# Engineering a nanobody against a bacterial response regulator receiver

The target is a bacterial response regulator receiver.

Target sequence: MRKKEDKKRILIVDDDPAILDALRIVLEMEGYEVITLSSTDKIYKEVRSRKPSLILLDIWLPGGIDGTEVTRFIKAQEDLSHISVILISAVSNIRKMFKNSHADDFLAKPFDIDDVIEKANKYL

Starting nanobody, numbered sequentially along its chain: QVQLVESGGGLVQAGGSLRLSCAASGFTFPIIYMAWYRQAPGKEREWVAAILGRTGNTKYADSVKGRFTISRDNAKNTVYLQMNSLKPEDTAVYYCYVLSAGSYWGQGTQVTVSA

Backbone model:
């Protein structure tokens, strides 16, 4: 029987708790450990304490916080810059916003579940 | 237009059963995820059970495992929640949730479990 490697950990940040539940369930079935946040006040604390390998981050966060700014901050930190960040958006110009960000990839809303799984597998 | 219609709630004695239905209509984008949530007075809405649209895989909150069963009828785009061995703490408004092109919520159906 093969010993399991340490599970890769994914942090998902979105203000819709039901979207968080759906994504968590899908990704846990793929064998990932999943942390969810519905607000922005704990993002950096959770990143430093839980040390996710991948962050799925909505561009439009509660309080008008820009997910591309959060990405830029994470990528600027020497101890966090290795973390992959995938931006999530319903915005029609997400490709242009992605090109101007430091994010590693993007996901458009509405989701294709297979695309979510493929992107998680790609970066973990 | 998108509609979610819950039914099947009511008053039941502890140990009894109820079956909730949620009929989904008007969706043009595939239904990815269907779930039941519940909200007791003065508490936050909590996730109860879910079923994935493509695979049919199910998952349950620990508080309802073994007592509740989520299922769906793909031909009718209807999801069900069979609730057995009901307890007073199951008393809540139960909401149907669908993830498709966006998030959609039903109006809720009251479930009251008397001692």

All structures and outcomes here are computed predictions rather than measurements, and real binding may differ.

## 1. L99->Y

Should L99->Y be made in the nanobody's CDR3, recognition of the target is predicted to improve. Leucine only grazes target I19 and A22. Tyrosine rests against target I19 and F111 and hydrogen bonds to the F111 backbone, so its longer reach and hydroxyl probably both help. This mutant becomes the parent sequence, on which further substitutions are made.

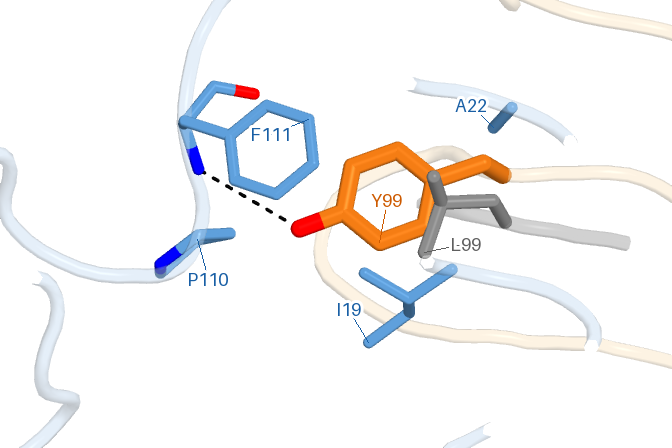
L99->Y, with the old side chain in gray, the new one in orange, and target I19, A22, P110 and F111 in blue. These views use one predicted model apiece and draw its polar contacts as dashes; the discussion ignores those that don't recur across predictions.

## 2. Y97->V

As far as predicted binding goes, Y97->V in CDR3 is severely detrimental. The parent's tyrosine lies against target A18, whereas the mutant cannot be placed reliably on the target. Valine may be too short to supply the ring's packing surface. Y97 stays.

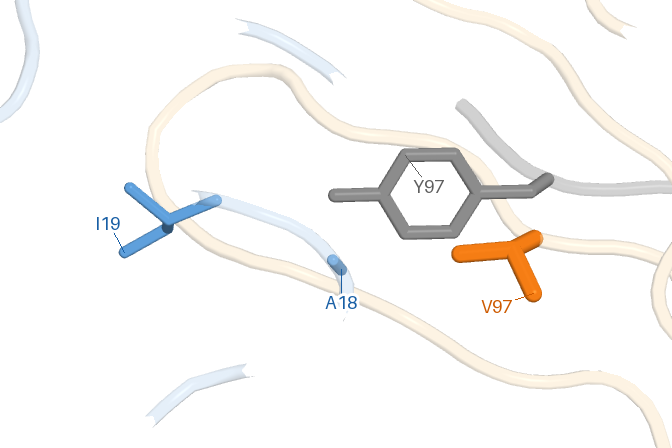
Y97->V beside target A18 and I19.

## 3. Y97->W

Modelled engagement of the target by the Y97->W mutant wanes sharply. Again no dependable complex emerges, so there are no new contacts to examine. Aromatic character alone seems insufficient beside target A18, perhaps because tryptophan is too bulky. The parent sequence is kept.

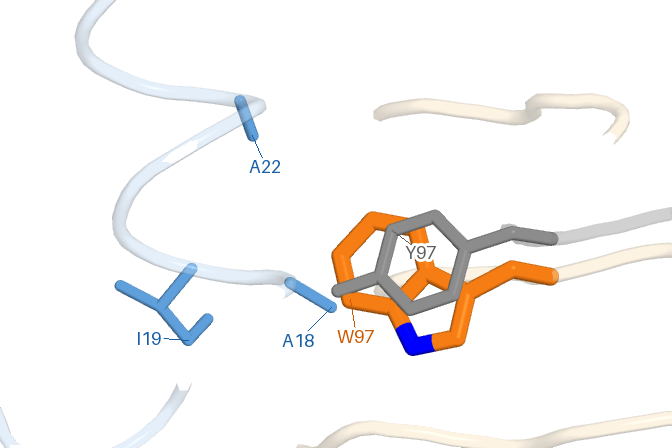
Y97->W with target A18, I19 and A22.

## 4. K59->M

The CDR2 mutant K59->M is set against the parent sequence, and its computed binding is inferior. Lysine touches target I25 and forms a salt bridge with E28. Methionine keeps I25 and reaches target M29, but the salt bridge disappears, as does binder L52's contact with M29. The added nonpolar contact apparently cannot repay these losses, and K59 remains.

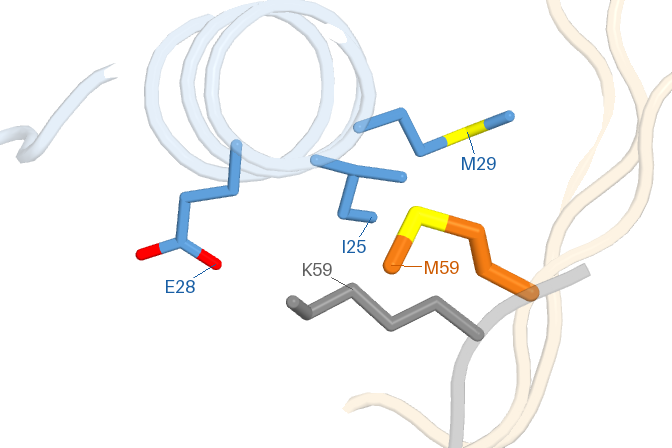
K59->M near target I25, E28 and M29.

## 5. S103->Q

Should S103->Q be made in CDR3, recognition is expected to improve. In the parent sequence, serine only brushes target D16 and I19. Glutamine hydrogen bonds to D16 and packs against I19, suggesting that a longer side chain with a polar tip suits this mixed surface. The substitution is carried forward.

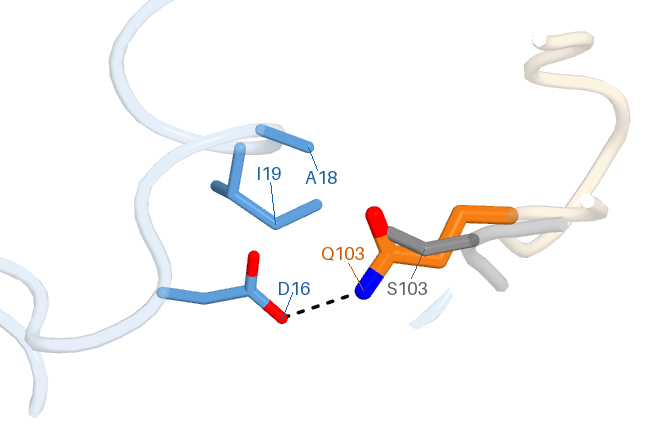
S103->Q with target D16, A18 and I19.

## 6. R54->L

For predicted binding, R54->L in CDR2 is detrimental. Arginine makes only marginal contact with target D114, and leucine makes no lasting contact at all. So small a difference explains little, although arginine's positive charge may attract the acidic surface from a distance. R54 is retained.

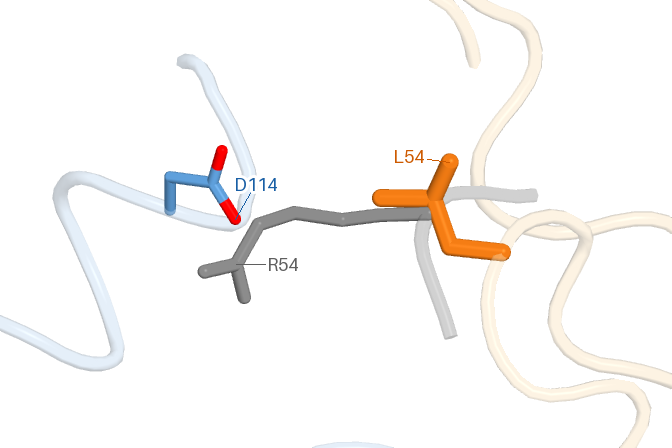
R54->L beside target D114.

## 7. Y33->D

Modelled engagement by the CDR1 mutant Y33->D falls steeply. Tyrosine covers A22 and I25 on a target helix, while aspartate yields no trustworthy binding arrangement. A short, charged group is probably a poor replacement for a ring against these nonpolar residues. The substitution is discarded.

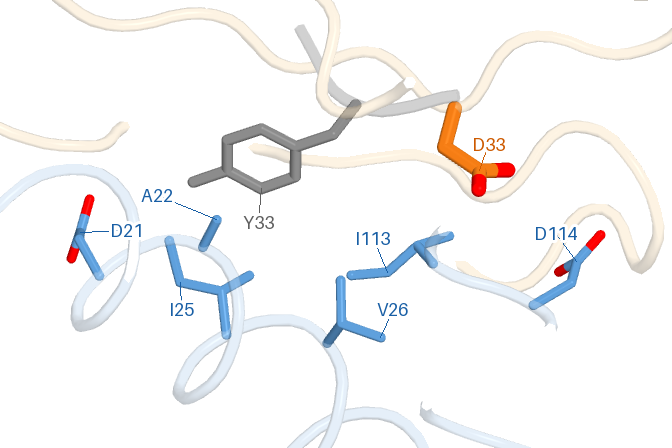
Y33->D among target D21, A22, I25, V26, I113 and D114.

## 8. R54->Y

Set against the parent sequence, the R54->Y mutant is inferior in predicted binding. Tyrosine gives up arginine's glancing contact with target D114 and finds no stable partner. As with leucine, the loss of positive charge is a plausible cause. The parent sequence stands.

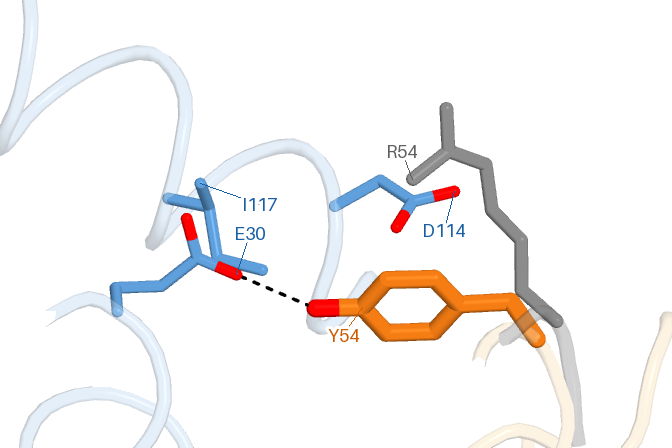
R54->Y with target E30, D114 and I117.

## 9. L52->Y

Should L52->Y be made in CDR2, recognition is predicted to improve. Leucine contacts target M29. Tyrosine keeps that contact, adds target V26 and I117, and hydrogen bonds to D114. Its ring and hydroxyl seem well matched to a nonpolar patch with an acidic edge.

Elsewhere, binder Y33 gains target V26 and binder A50 gains target I25, while binder I32 loses target I113. Y52 joins the parent sequence.

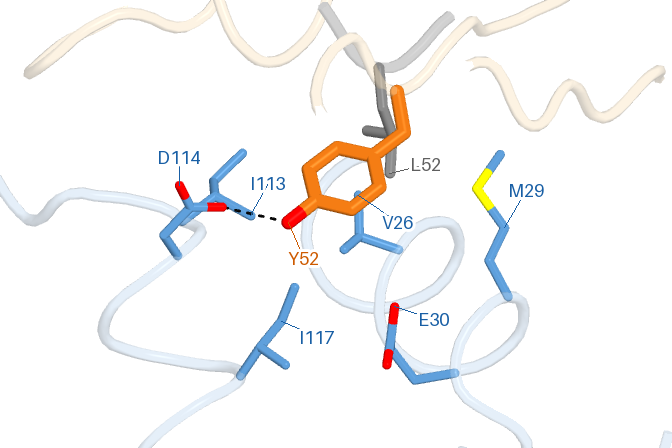
L52->Y among target V26, M29, E30, I113, D114 and I117.

## 10. I32->N

As far as computed binding goes, I32->N in CDR1 is beneficial. Isoleucine scarcely reaches target D112 and D114. Asparagine hydrogen bonds to target D112 and the backbone of I113, and also packs against I113. An amide probably satisfies polar groups that a hydrocarbon cannot.

Meanwhile, binder R54 switches its salt bridge from target D114 to E30, and binder A50 and Y52 lose their packing with target I25 and I117, respectively. N32 is carried forward.

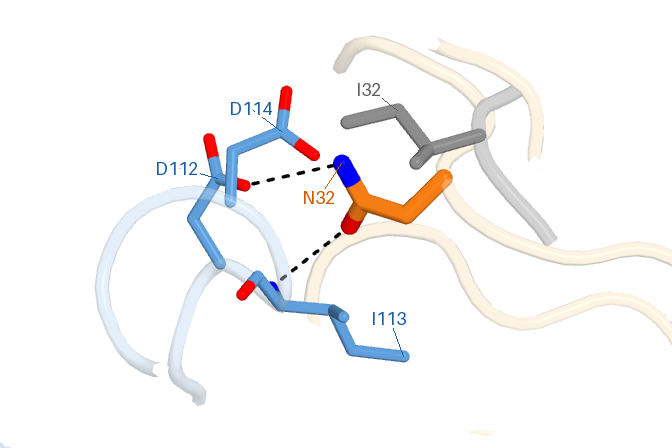
I32->N beside target D112, I113 and D114.

## 11. Q103->L

Predicted engagement by the Q103->L mutant weakens greatly. Leucine keeps glutamine's contact with target I19 and adds A18, but it cannot hydrogen bond to target D16, and binder W105 loses its own contact with A18. A wholly nonpolar side chain may be ill suited beside the aspartate and may also displace its neighbor. Q103 stays.

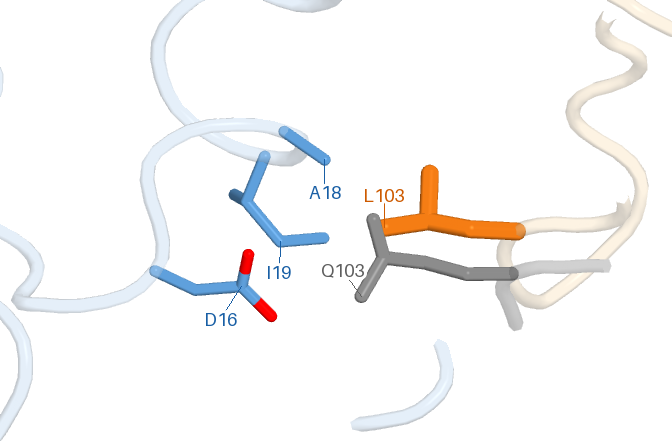
Q103->L with target D16, A18 and I19.

## 12. A50->M

Compared with the parent sequence, the CDR2 mutant A50->M shows inferior modelled binding. Alanine only skims target I25 and M29, whereas methionine packs against both. Binder R54 trades packing for a salt bridge at target D114. However, binder Y33 loses target I25, and binder N32 loses its hydrogen bond to the target I113 backbone. The extra bulk may unsettle more useful contacts than it creates, and A50 is kept.

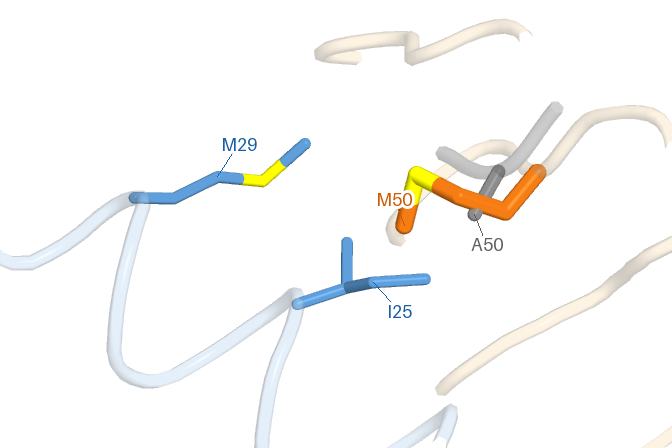
A50->M near target I25 and M29.

## 13. Y97->I

Should Y97->I be made, recognition is expected to deteriorate severely. Isoleucine loses tyrosine's contact with target A18 and holds no other. The effect spreads: binder Y99 loses target I19, and binder N32 loses both its packing and its hydrogen bond at target I113. Together with the valine and tryptophan mutants, this suggests that tyrosine's particular shape helps seat the wider interface. Y97 remains.

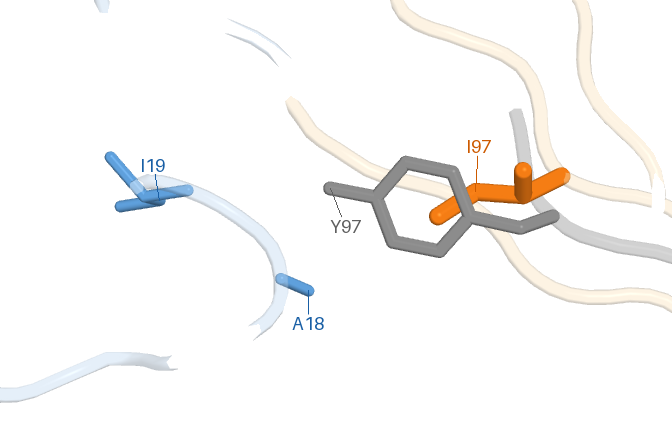
Y97->I beside target A18 and I19.

## 14. Y99->S

In terms of predicted binding, Y99->S is highly detrimental. Tyrosine in the current parent sequence contacts target I19, F111 and I113 and hydrogen bonds to the F111 backbone, whereas serine merely brushes I113. As with the original leucine, the side chain seems too short to span this site.

Binder N32 and Q103 also lose their hydrogen bonds to target I113 and D16, respectively. Packing with target D114 passes from binder R54 to N32, and binder K59 approaches the similarly charged target R24. Y99 is retained.

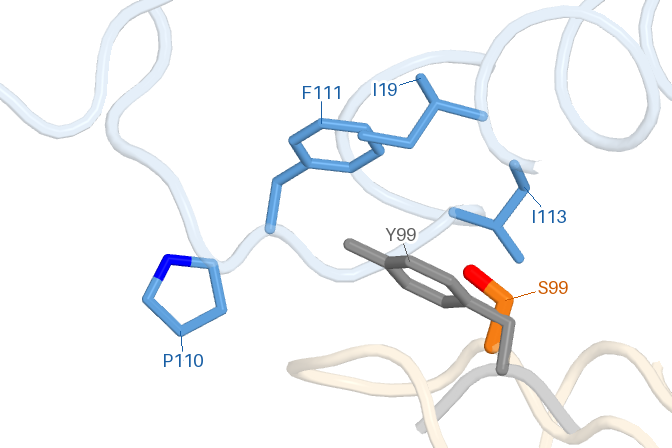
Y99->S with target I19, P110, F111 and I113.

## 15. Q103->E

Modelled engagement by the Q103->E mutant persists essentially unchanged. Glutamate preserves the packing against target I19 but replaces the hydrogen bond to target D16 with a nearby like charge. The contacts do not explain why this costs so little. Taken with serine and leucine, the result suggests that length and polarity matter more here than that one bond. The parent sequence keeps Q103.

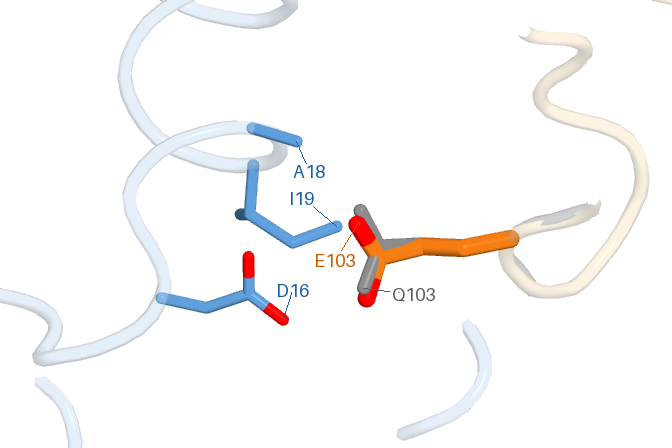
Q103->E near target D16, A18 and I19.

## 16. Y33->W

The Y33->W mutant is set against the parent sequence, and its predicted binding is inferior. Tryptophan keeps tyrosine's contacts with target A22, I25 and V26 and adds M29 and I113, while binder Y52 regains target I117. Yet binder N32 loses its hydrogen bond to the target I113 backbone, and binder R54 no longer packs against target D114. The larger ring probably shifts its neighbors out of position. Y33 stays.

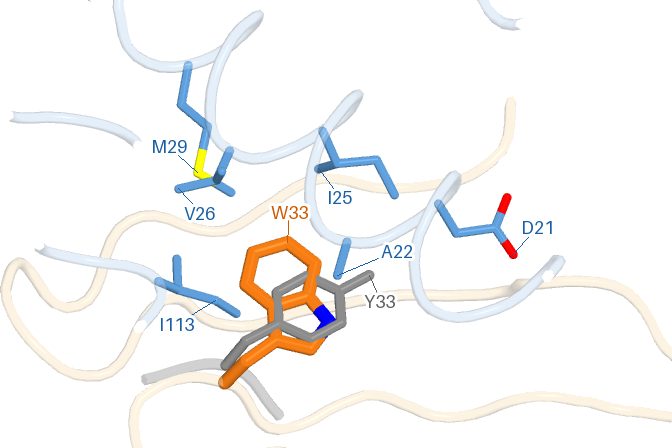
Y33->W among target D21, A22, I25, V26, M29 and I113.

## The resulting design

The best design is mutant 10, which combines L99->Y, S103->Q, L52->Y and I32->N. Its predicted binding is far better than that of the starting nanobody, and its interface is modelled with confidence.

Final sequence: QVQLVESGGGLVQAGGSLRLSCAASGFTFPINYMAWYRQAPGKEREWVAAIYGRTGNTKYADSVKGRFTISRDNAKNTVYLQMNSLKPEDTAVYYCYVYSAGQYWGQGTQVTVSA

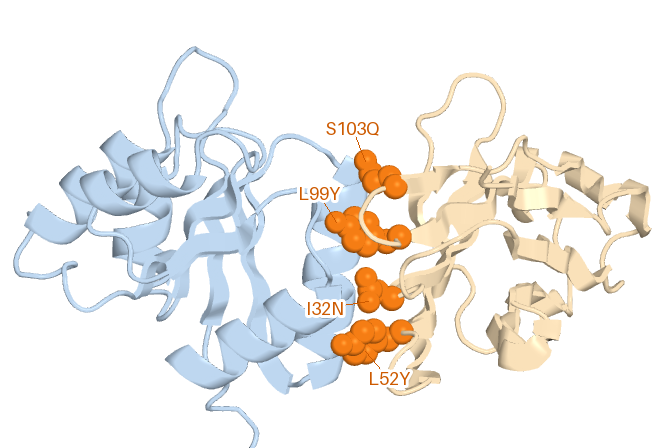
The whole final complex, with the target in pale blue, the binder in pale orange, and the side chains that differ from the start as orange spheres.

## What this target wants from a binder

The predictions favor tyrosines over the target's nonpolar surface: binder Y97 on target A18, Y33 on target A22, I25 and V26, Y99 on target I19, F111 and I113, and Y52 on target V26 and M29. The last two also hydrogen bond to the target's F111 backbone and D114, respectively.

Around this core, the predictions favor polar partners for the target's acidic residues. These are a small amide at binder position 32 for target D112 and the I113 backbone, a long polar side chain at 103 beside target D16 and I19, and positive charges at 54 and 59 for target E30 and E28. Binder Y37, W47, N57 and W105 also contact the target, but their preferences are untested.

The changes to avoid, by these predictions, are replacing binder Y97, putting small polar residues at 33 or 99, placing leucine at 103, and removing the charge at 54 or 59. Extra bulk at 33 or 50 is also disfavored, since it adds packing locally while neighboring contacts are lost.